Client: The target is an ArsR family transcriptional regulator from Alphaproteobacteria.

Target sequence: MDNLSDTFFALSDPTRRAILLRLSKGDATVGELASPFEMSAPAITKHLKILERSGLIRKEKDGQLRRCILQEKPLKGASEWLEHYSHFWEGSFAQLDDTLKVLVAEEDAE

Starting minibinder: SIRETAIEQPRRYKEKVKGHPKIERIVEKLLEDLENGDETHATLLAIMIMIVLQGPSPEERIKELKELA

Backbone model:
């Protein structure tokens, strides 16, 4: 199984990134995750299945609840992959420069 | 490392954003999390910054960076 492809697919969605960011600060139940994102249980469950398939989270039973726990191994794999293409990301820093210029212009116009 | 790369560039841009408090807060929050956050959180954040910088427009990149901060 190409776990790296699953990892990047899981990271491609802004909602899944926000879920992972929350879990990086501590584990959470499905209910605790659903509430802040104002999502229905089916909607959050769909995202969690994708995250679980990629290995980015695991679930543990806690009585009748399930706790979602971030797993770091696929993150390390993605990190190592990106480092091999670091000169490709040099253009990304030109885009950071452009992004900050727009933010500066926006704040100046207020 | 990707973490060190993600720290170095925002640190470099601090001078460029001086005098702009809203942007300063974004840059300061990202740097704080990257420099002083736990290893897993900092690694995830670095990867996400690289991903969002690939966005097709400044407006989308701005939106995503604000959400990470």

Consultant: Every structure and outcome here comes from computational predictions of the binding interface, not from measurement.

Client: What do the first round's replacements, T5F and I23A, do to the binder's predicted affinity?

Consultant: They raise it greatly, and both carry forward. Binder Thr5 touches the target's Phe93, whereas Phe5 also reaches Trp89 and Glu90, plausibly because a ring suits this aromatic patch. Shrinking binder Ile23 to alanine keeps target Leu103, gives up Val104 and adds a backbone hydrogen bond to Glu107. Binder Ile49 also meets target Phe93. Neither replacement can be credited alone.

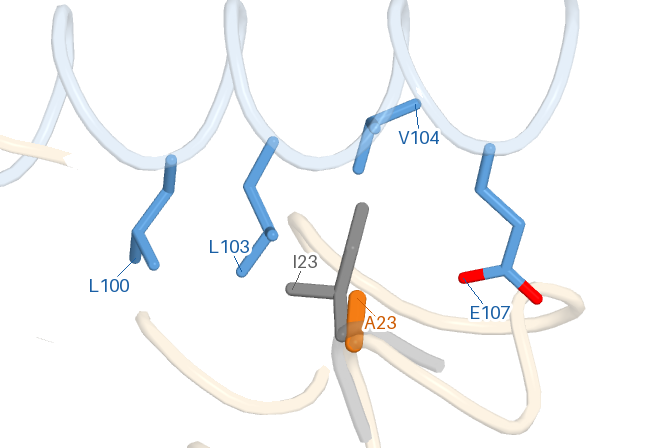
I23A beside target Leu103, Val104 and Glu107, with the old side chain gray, the new one orange and target residues blue. Throughout, dashed lines are the polar contacts of just the one model drawn; the text goes by what most predictions agree on, which may be fewer bonds.

Client: Is the H20F and I26W variant predicted to bind worse than the best design so far?

Consultant: Yes, it is worse. Binder Phe20 still lies against target Val104, Glu107 and Asp108, but cannot make histidine's hydrogen bond to Asp108. Binder Trp26 adds target Leu100 to the Leu103 that isoleucine touches. The lost bond may outweigh that extra packing, though the two effects are not separated.

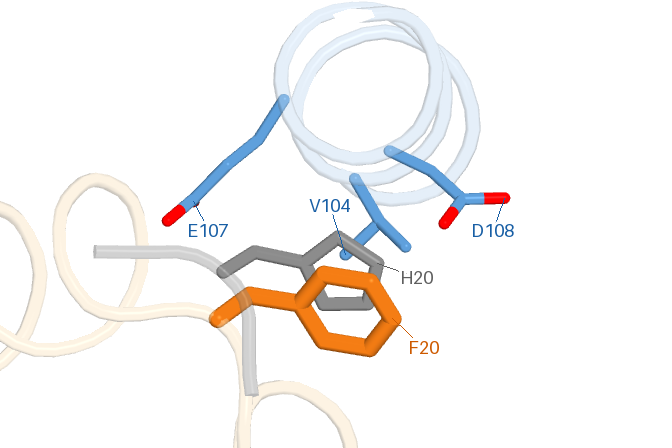
H20F with target Val104, Glu107 and Asp108.

Client: Are A23S and R61A harmful or helpful to the modelled complex?

Consultant: Very harmful. In the best design so far, binder Ala23 touches target Leu103 and bonds through its backbone to Glu107, while binder Arg61 hydrogen-bonds to target Thr99. The variant cannot be placed reliably, so its contacts are unknown. Losing the arginine's bond is one possible cause.

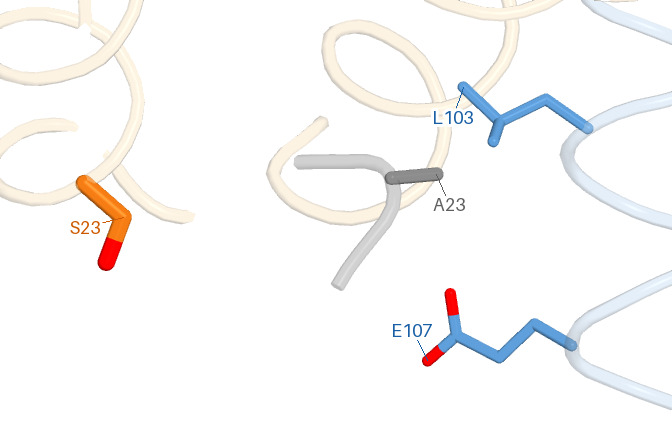
A23S laid onto the earlier design's pose, near target Leu103 and Glu107.

Client: What do F5Y and L53Y do to the expected affinity?

Consultant: They lower it sharply. Binder Phe5 rests on target Trp89, Glu90 and Phe93, and binder Leu53 on target Ser92, Phe93 and Leu96. With the tyrosines, no dependable arrangement emerges. Their added bulk and hydroxyl groups may fit poorly around the target's Phe93.

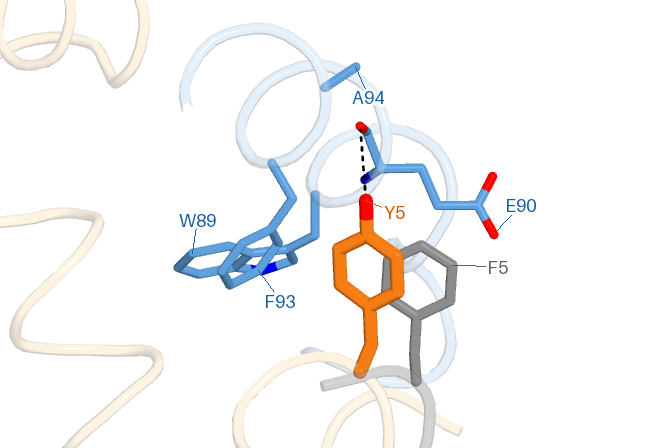
F5Y with target Trp89, Glu90, Phe93 and Ala94.

Client: Is the E64L variant a worse binder in the predictions than the best design so far?

Consultant: Yes, it is worse. Binder Glu64 forms a salt bridge with target Arg17, which the uncharged leucine only grazes. Binder Ile49 and Met50 also lose touch with target Phe93. Since this replacement comes alone, it suggests that a negative charge is useful here.

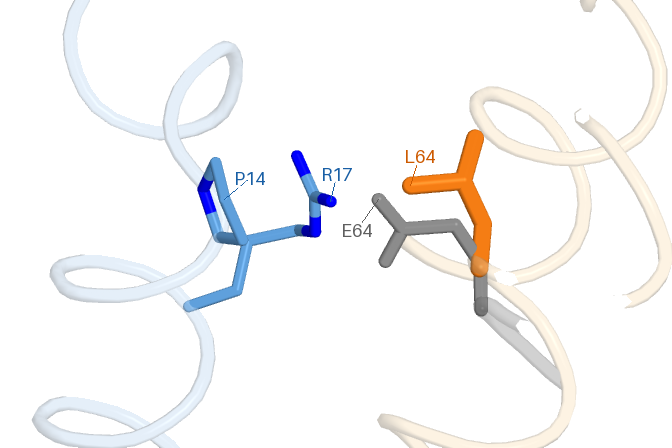
E64L with target Pro14 and Arg17.

Client: Do I49W and R61A harm or help the predicted complex?

Consultant: They harm it severely. Beforehand, binder Ile49 sits against target Phe93 and binder Arg61 bonds to target Thr99; afterwards, the binder's placement is too uncertain to read. Tryptophan might crowd the interface. Both rounds with R61A so far fare badly, which casts suspicion on it without isolating it.

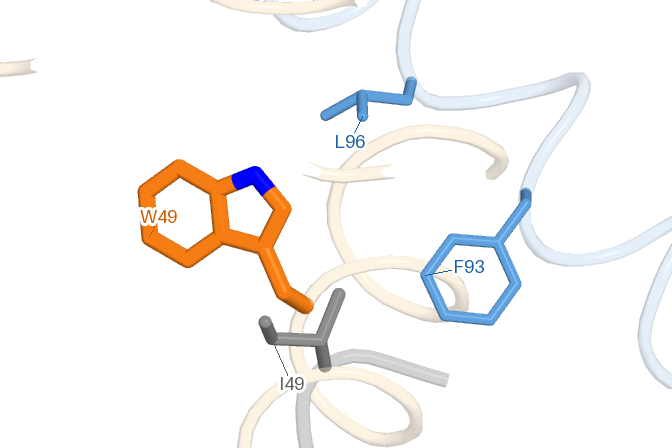
I49W laid onto the earlier design's pose, near target Phe93 and Leu96.

Client: What does I62A do to the computed affinity?

Consultant: It raises it, so I62A joins the best design so far. Binder Ile62 contacts target Thr99, Val102 and Leu103, and alanine gives up only Thr99. Elsewhere, binder Val17 gains target Leu100 and binder Lys66 gains target Leu103, while binder Ala23 and Pro58 lose some packing. The smaller side chain may let the binder settle differently along this target helix.

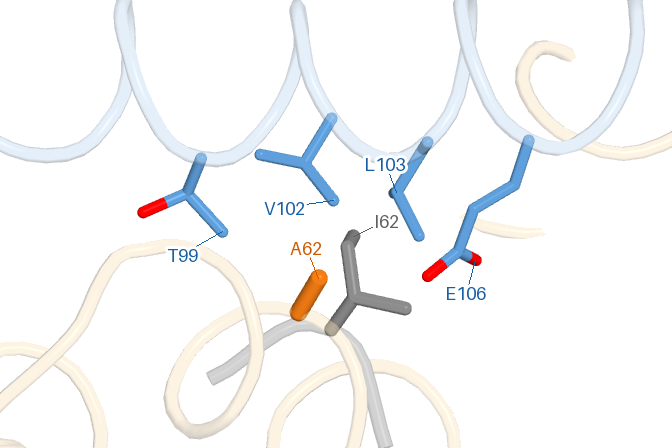
I62A with target Thr99, Val102, Leu103 and Glu106.

Client: Is the L44M and R61D variant expected to bind worse than that design?

Consultant: Yes, it is worse. Binder Met44 keeps leucine's contacts with target Leu20, Leu21 and Leu75 and adds Ser24 and Leu70. However, binder Arg61 now hydrogen-bonds to target Gln95, and aspartate loses that bond, touching only Thr99. The shorter side chain may cost more than methionine adds.

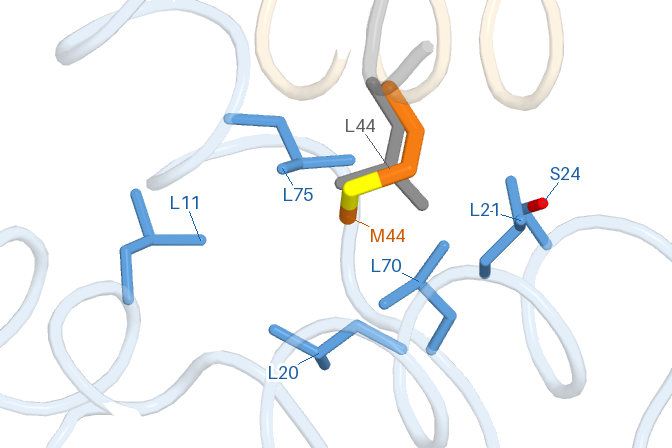
L44M with target Leu20, Leu21, Ser24, Leu70 and Leu75.

Client: Are Y13G and H41S harmful or helpful to the modelled complex?

Consultant: Helpful, and both carry forward. Binder His41 hydrogen-bonds to target Ser24, and the new serine bonds to that residue's backbone, which may suit a short polar side chain. Binder Tyr13 covers target Leu96, Asp97 and Leu100, while glycine scarcely reaches Leu100. With that packing lost, the contacts do not readily explain the gain.

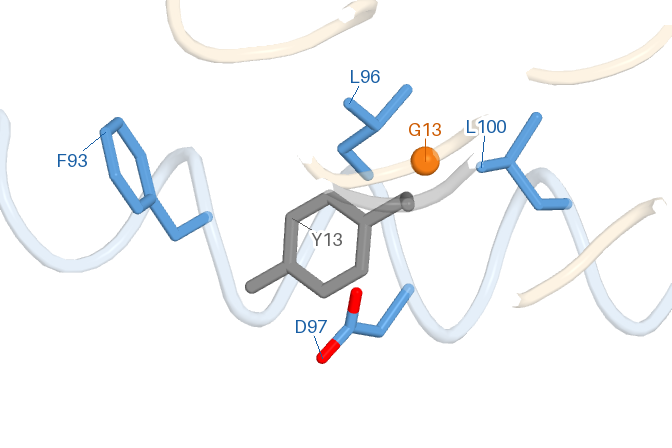
Y13G with target Phe93, Leu96, Asp97 and Leu100.

Client: What do E8H and L53K do to the predicted affinity?

Consultant: They lower it greatly. Binder Glu8 leans on target Phe93, but histidine finds no lasting partner. Binder Leu53 contacts target Ser92, Gln95 and Leu96, whereas lysine meets Ser92 and Phe93. Binder Phe5 also loses target Trp89. A charge on this largely hydrophobic surface is probably costly.

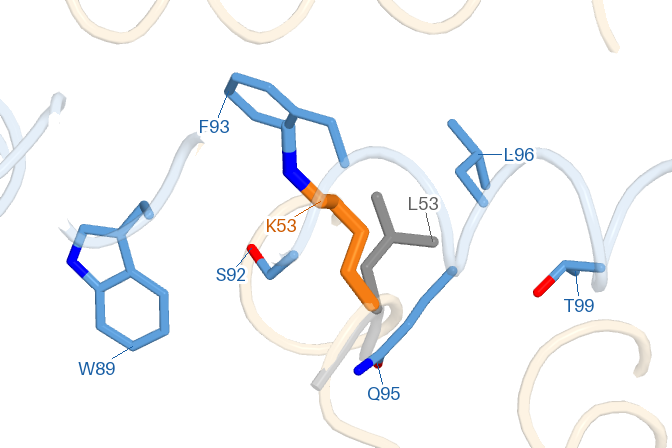
L53K with target Ser92, Phe93, Gln95 and Leu96.

Client: Is the H20V variant predicted to bind worse than the best design so far?

Consultant: Yes, far worse. Binder His20, in a loop, touches target Val104 and Glu107 and hydrogen-bonds to Asp108. Valine yields no trustworthy model of the complex. Like phenylalanine earlier, it cannot supply that bond, so histidine's polar ring appears important.

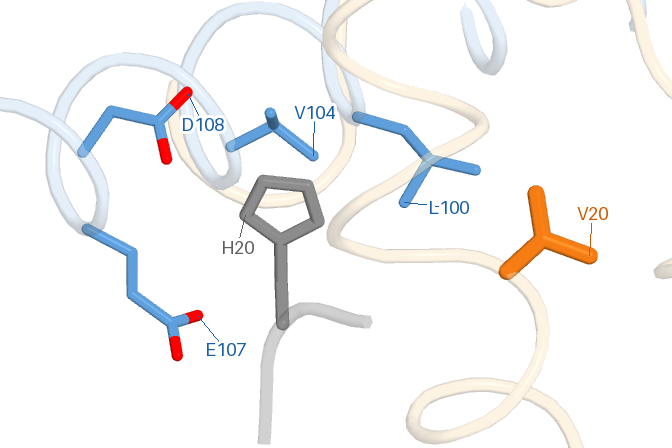
H20V laid onto the earlier design's pose, near target Val104, Glu107 and Asp108.

Client: Do F5M and L53F harm or help the computed complex?

Consultant: They harm it. Binder Phe5 spans target Trp89 and Phe93, while methionine retains only Trp89. Binder Phe53 keeps leucine's contacts with target Gln95 and Leu96 but loses Ser92. Both replacements are hydrophobic, so shape seems to matter too.

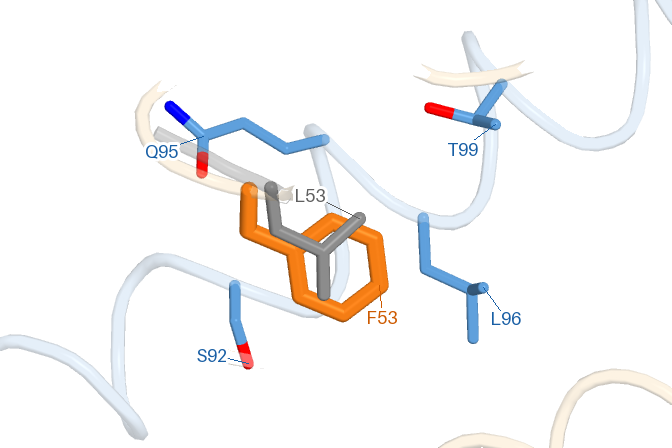
L53F with target Ser92, Gln95, Leu96 and Thr99.

Client: What do K29L and L45I do to the expected affinity?

Consultant: They lower it. Binder Lys29 lies near the like-charged target Lys25, and leucine removes that pairing without forming a stable contact. Binder Ile45 presses against target Leu21, which the original leucine only brushes. Both changes look favorable, so the contacts leave this result unexplained.

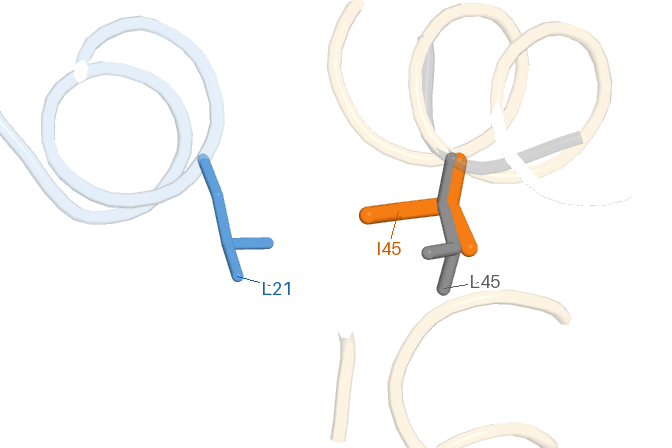
L45I with target Leu21.

Client: Is the R61P variant a worse predicted binder than the best design so far?

Consultant: Yes, it is worse. Binder Arg61 hydrogen-bonds to target Gln95 and Thr99, while proline merely rests on Thr99. Losing those bonds fits the alanine and aspartate rounds, although proline may also distort the binder's fourth helix.

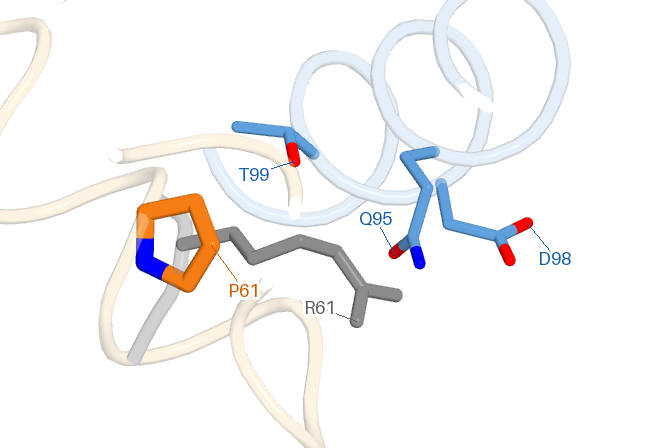
R61P with target Gln95, Asp98 and Thr99.

Client: Are I26V and L45S harmful or helpful to the modelled complex?

Consultant: Very harmful, though the contacts do not show why. Binder position 26 touches target Leu103 before and after, and binder position 45 only skims target Leu21 either way. Smaller or more polar side chains might weaken packing between the binder's own helices.

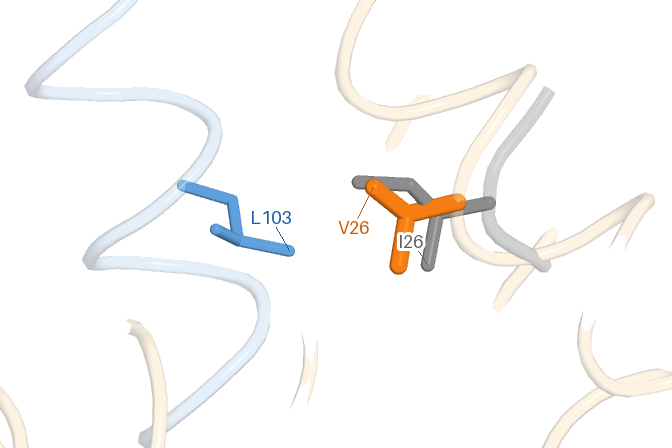
I26V with target Leu103.

Client: What do V17L and M48W do to the computed affinity?

Consultant: They lower it steeply. Binder Val17 fits against target Leu100 and Val104, and binder Met48 against target Arg17 and Leu21. The variant has no reliable placement. Both replacements add bulk, so crowding at either site is plausible.

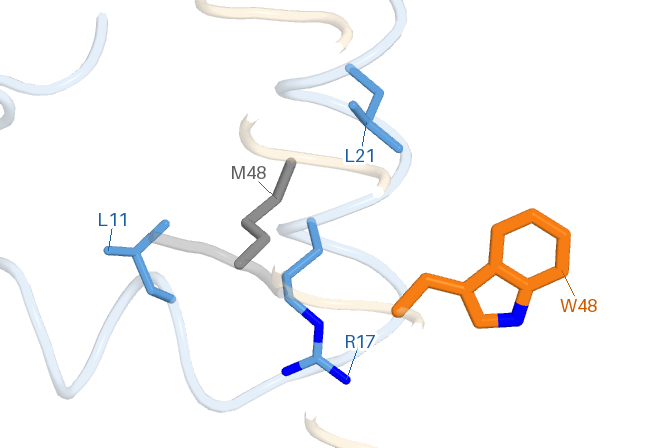
M48W laid onto the earlier design's pose, near target Leu11, Arg17 and Leu21.

Client: Is the K16R and I26Y variant expected to bind worse than the best design so far?

Consultant: No, it is about equivalent, and it is not carried forward. Binder Arg16 preserves lysine's salt bridge to target Asp97 and reaches Leu100, but also meets the like-charged Lys101. Binder Tyr26 hardly touches target Leu103, where isoleucine packs. Gains and losses may cancel.

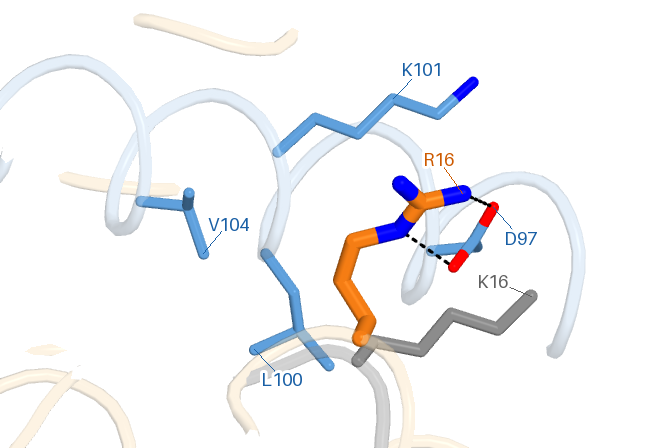
K16R with target Asp97, Leu100 and Lys101.

Client: Which design is best overall?

Consultant: The one carrying T5F, Y13G, I23A, H41S and I62A. Its interface is modelled with confidence, and it is predicted to bind far better than the start.

Its sequence: SIREFAIEQPRRGKEKVKGHPKAERIVEKLLEDLENGDETSATLLAIMIMIVLQGPSPEERAKELKELA

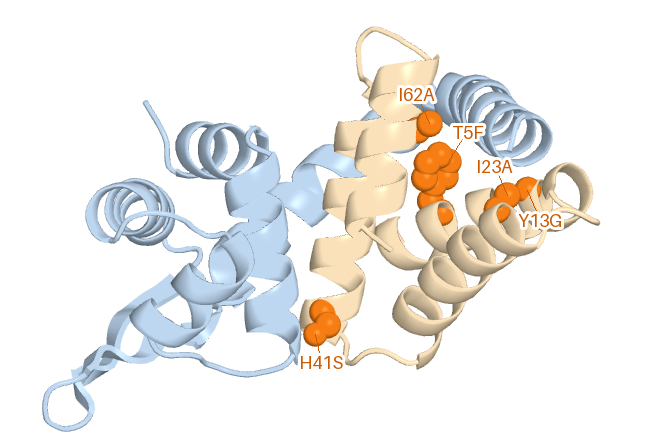
The whole final complex, with the target pale blue, the binder pale orange and side chains that differ from the start as orange spheres.

Client: What does this target want from a binder?

Consultant: The predictions favor well-fitted hydrophobic side chains: binder Phe5 on target Trp89 and Phe93, binder Leu53 on target Leu96, and binder Val17 on target Leu100 and Val104. Binder Leu44 and Met48 cover the patch around target Leu20, Leu21 and Leu75. These preferences come from paired replacements, so each is tentative.

Single replacements give clearer support to the polar contacts: binder His20 with target Asp108, binder Arg61 with target Gln95 and Thr99, and binder Glu64 with target Arg17. Either lysine or arginine at binder position 16 pairs with target Asp97. Alanine is favored over isoleucine at binder position 62, and the best design also has small residues at 13, 23 and 41.

The predictions argue against removing those polar contacts and, less certainly, against charge or aromatic rings at binder position 53, tryptophan at 48 or 49, and shrinking 26 and 45 together. Added contact alone does not reliably improve predicted binding.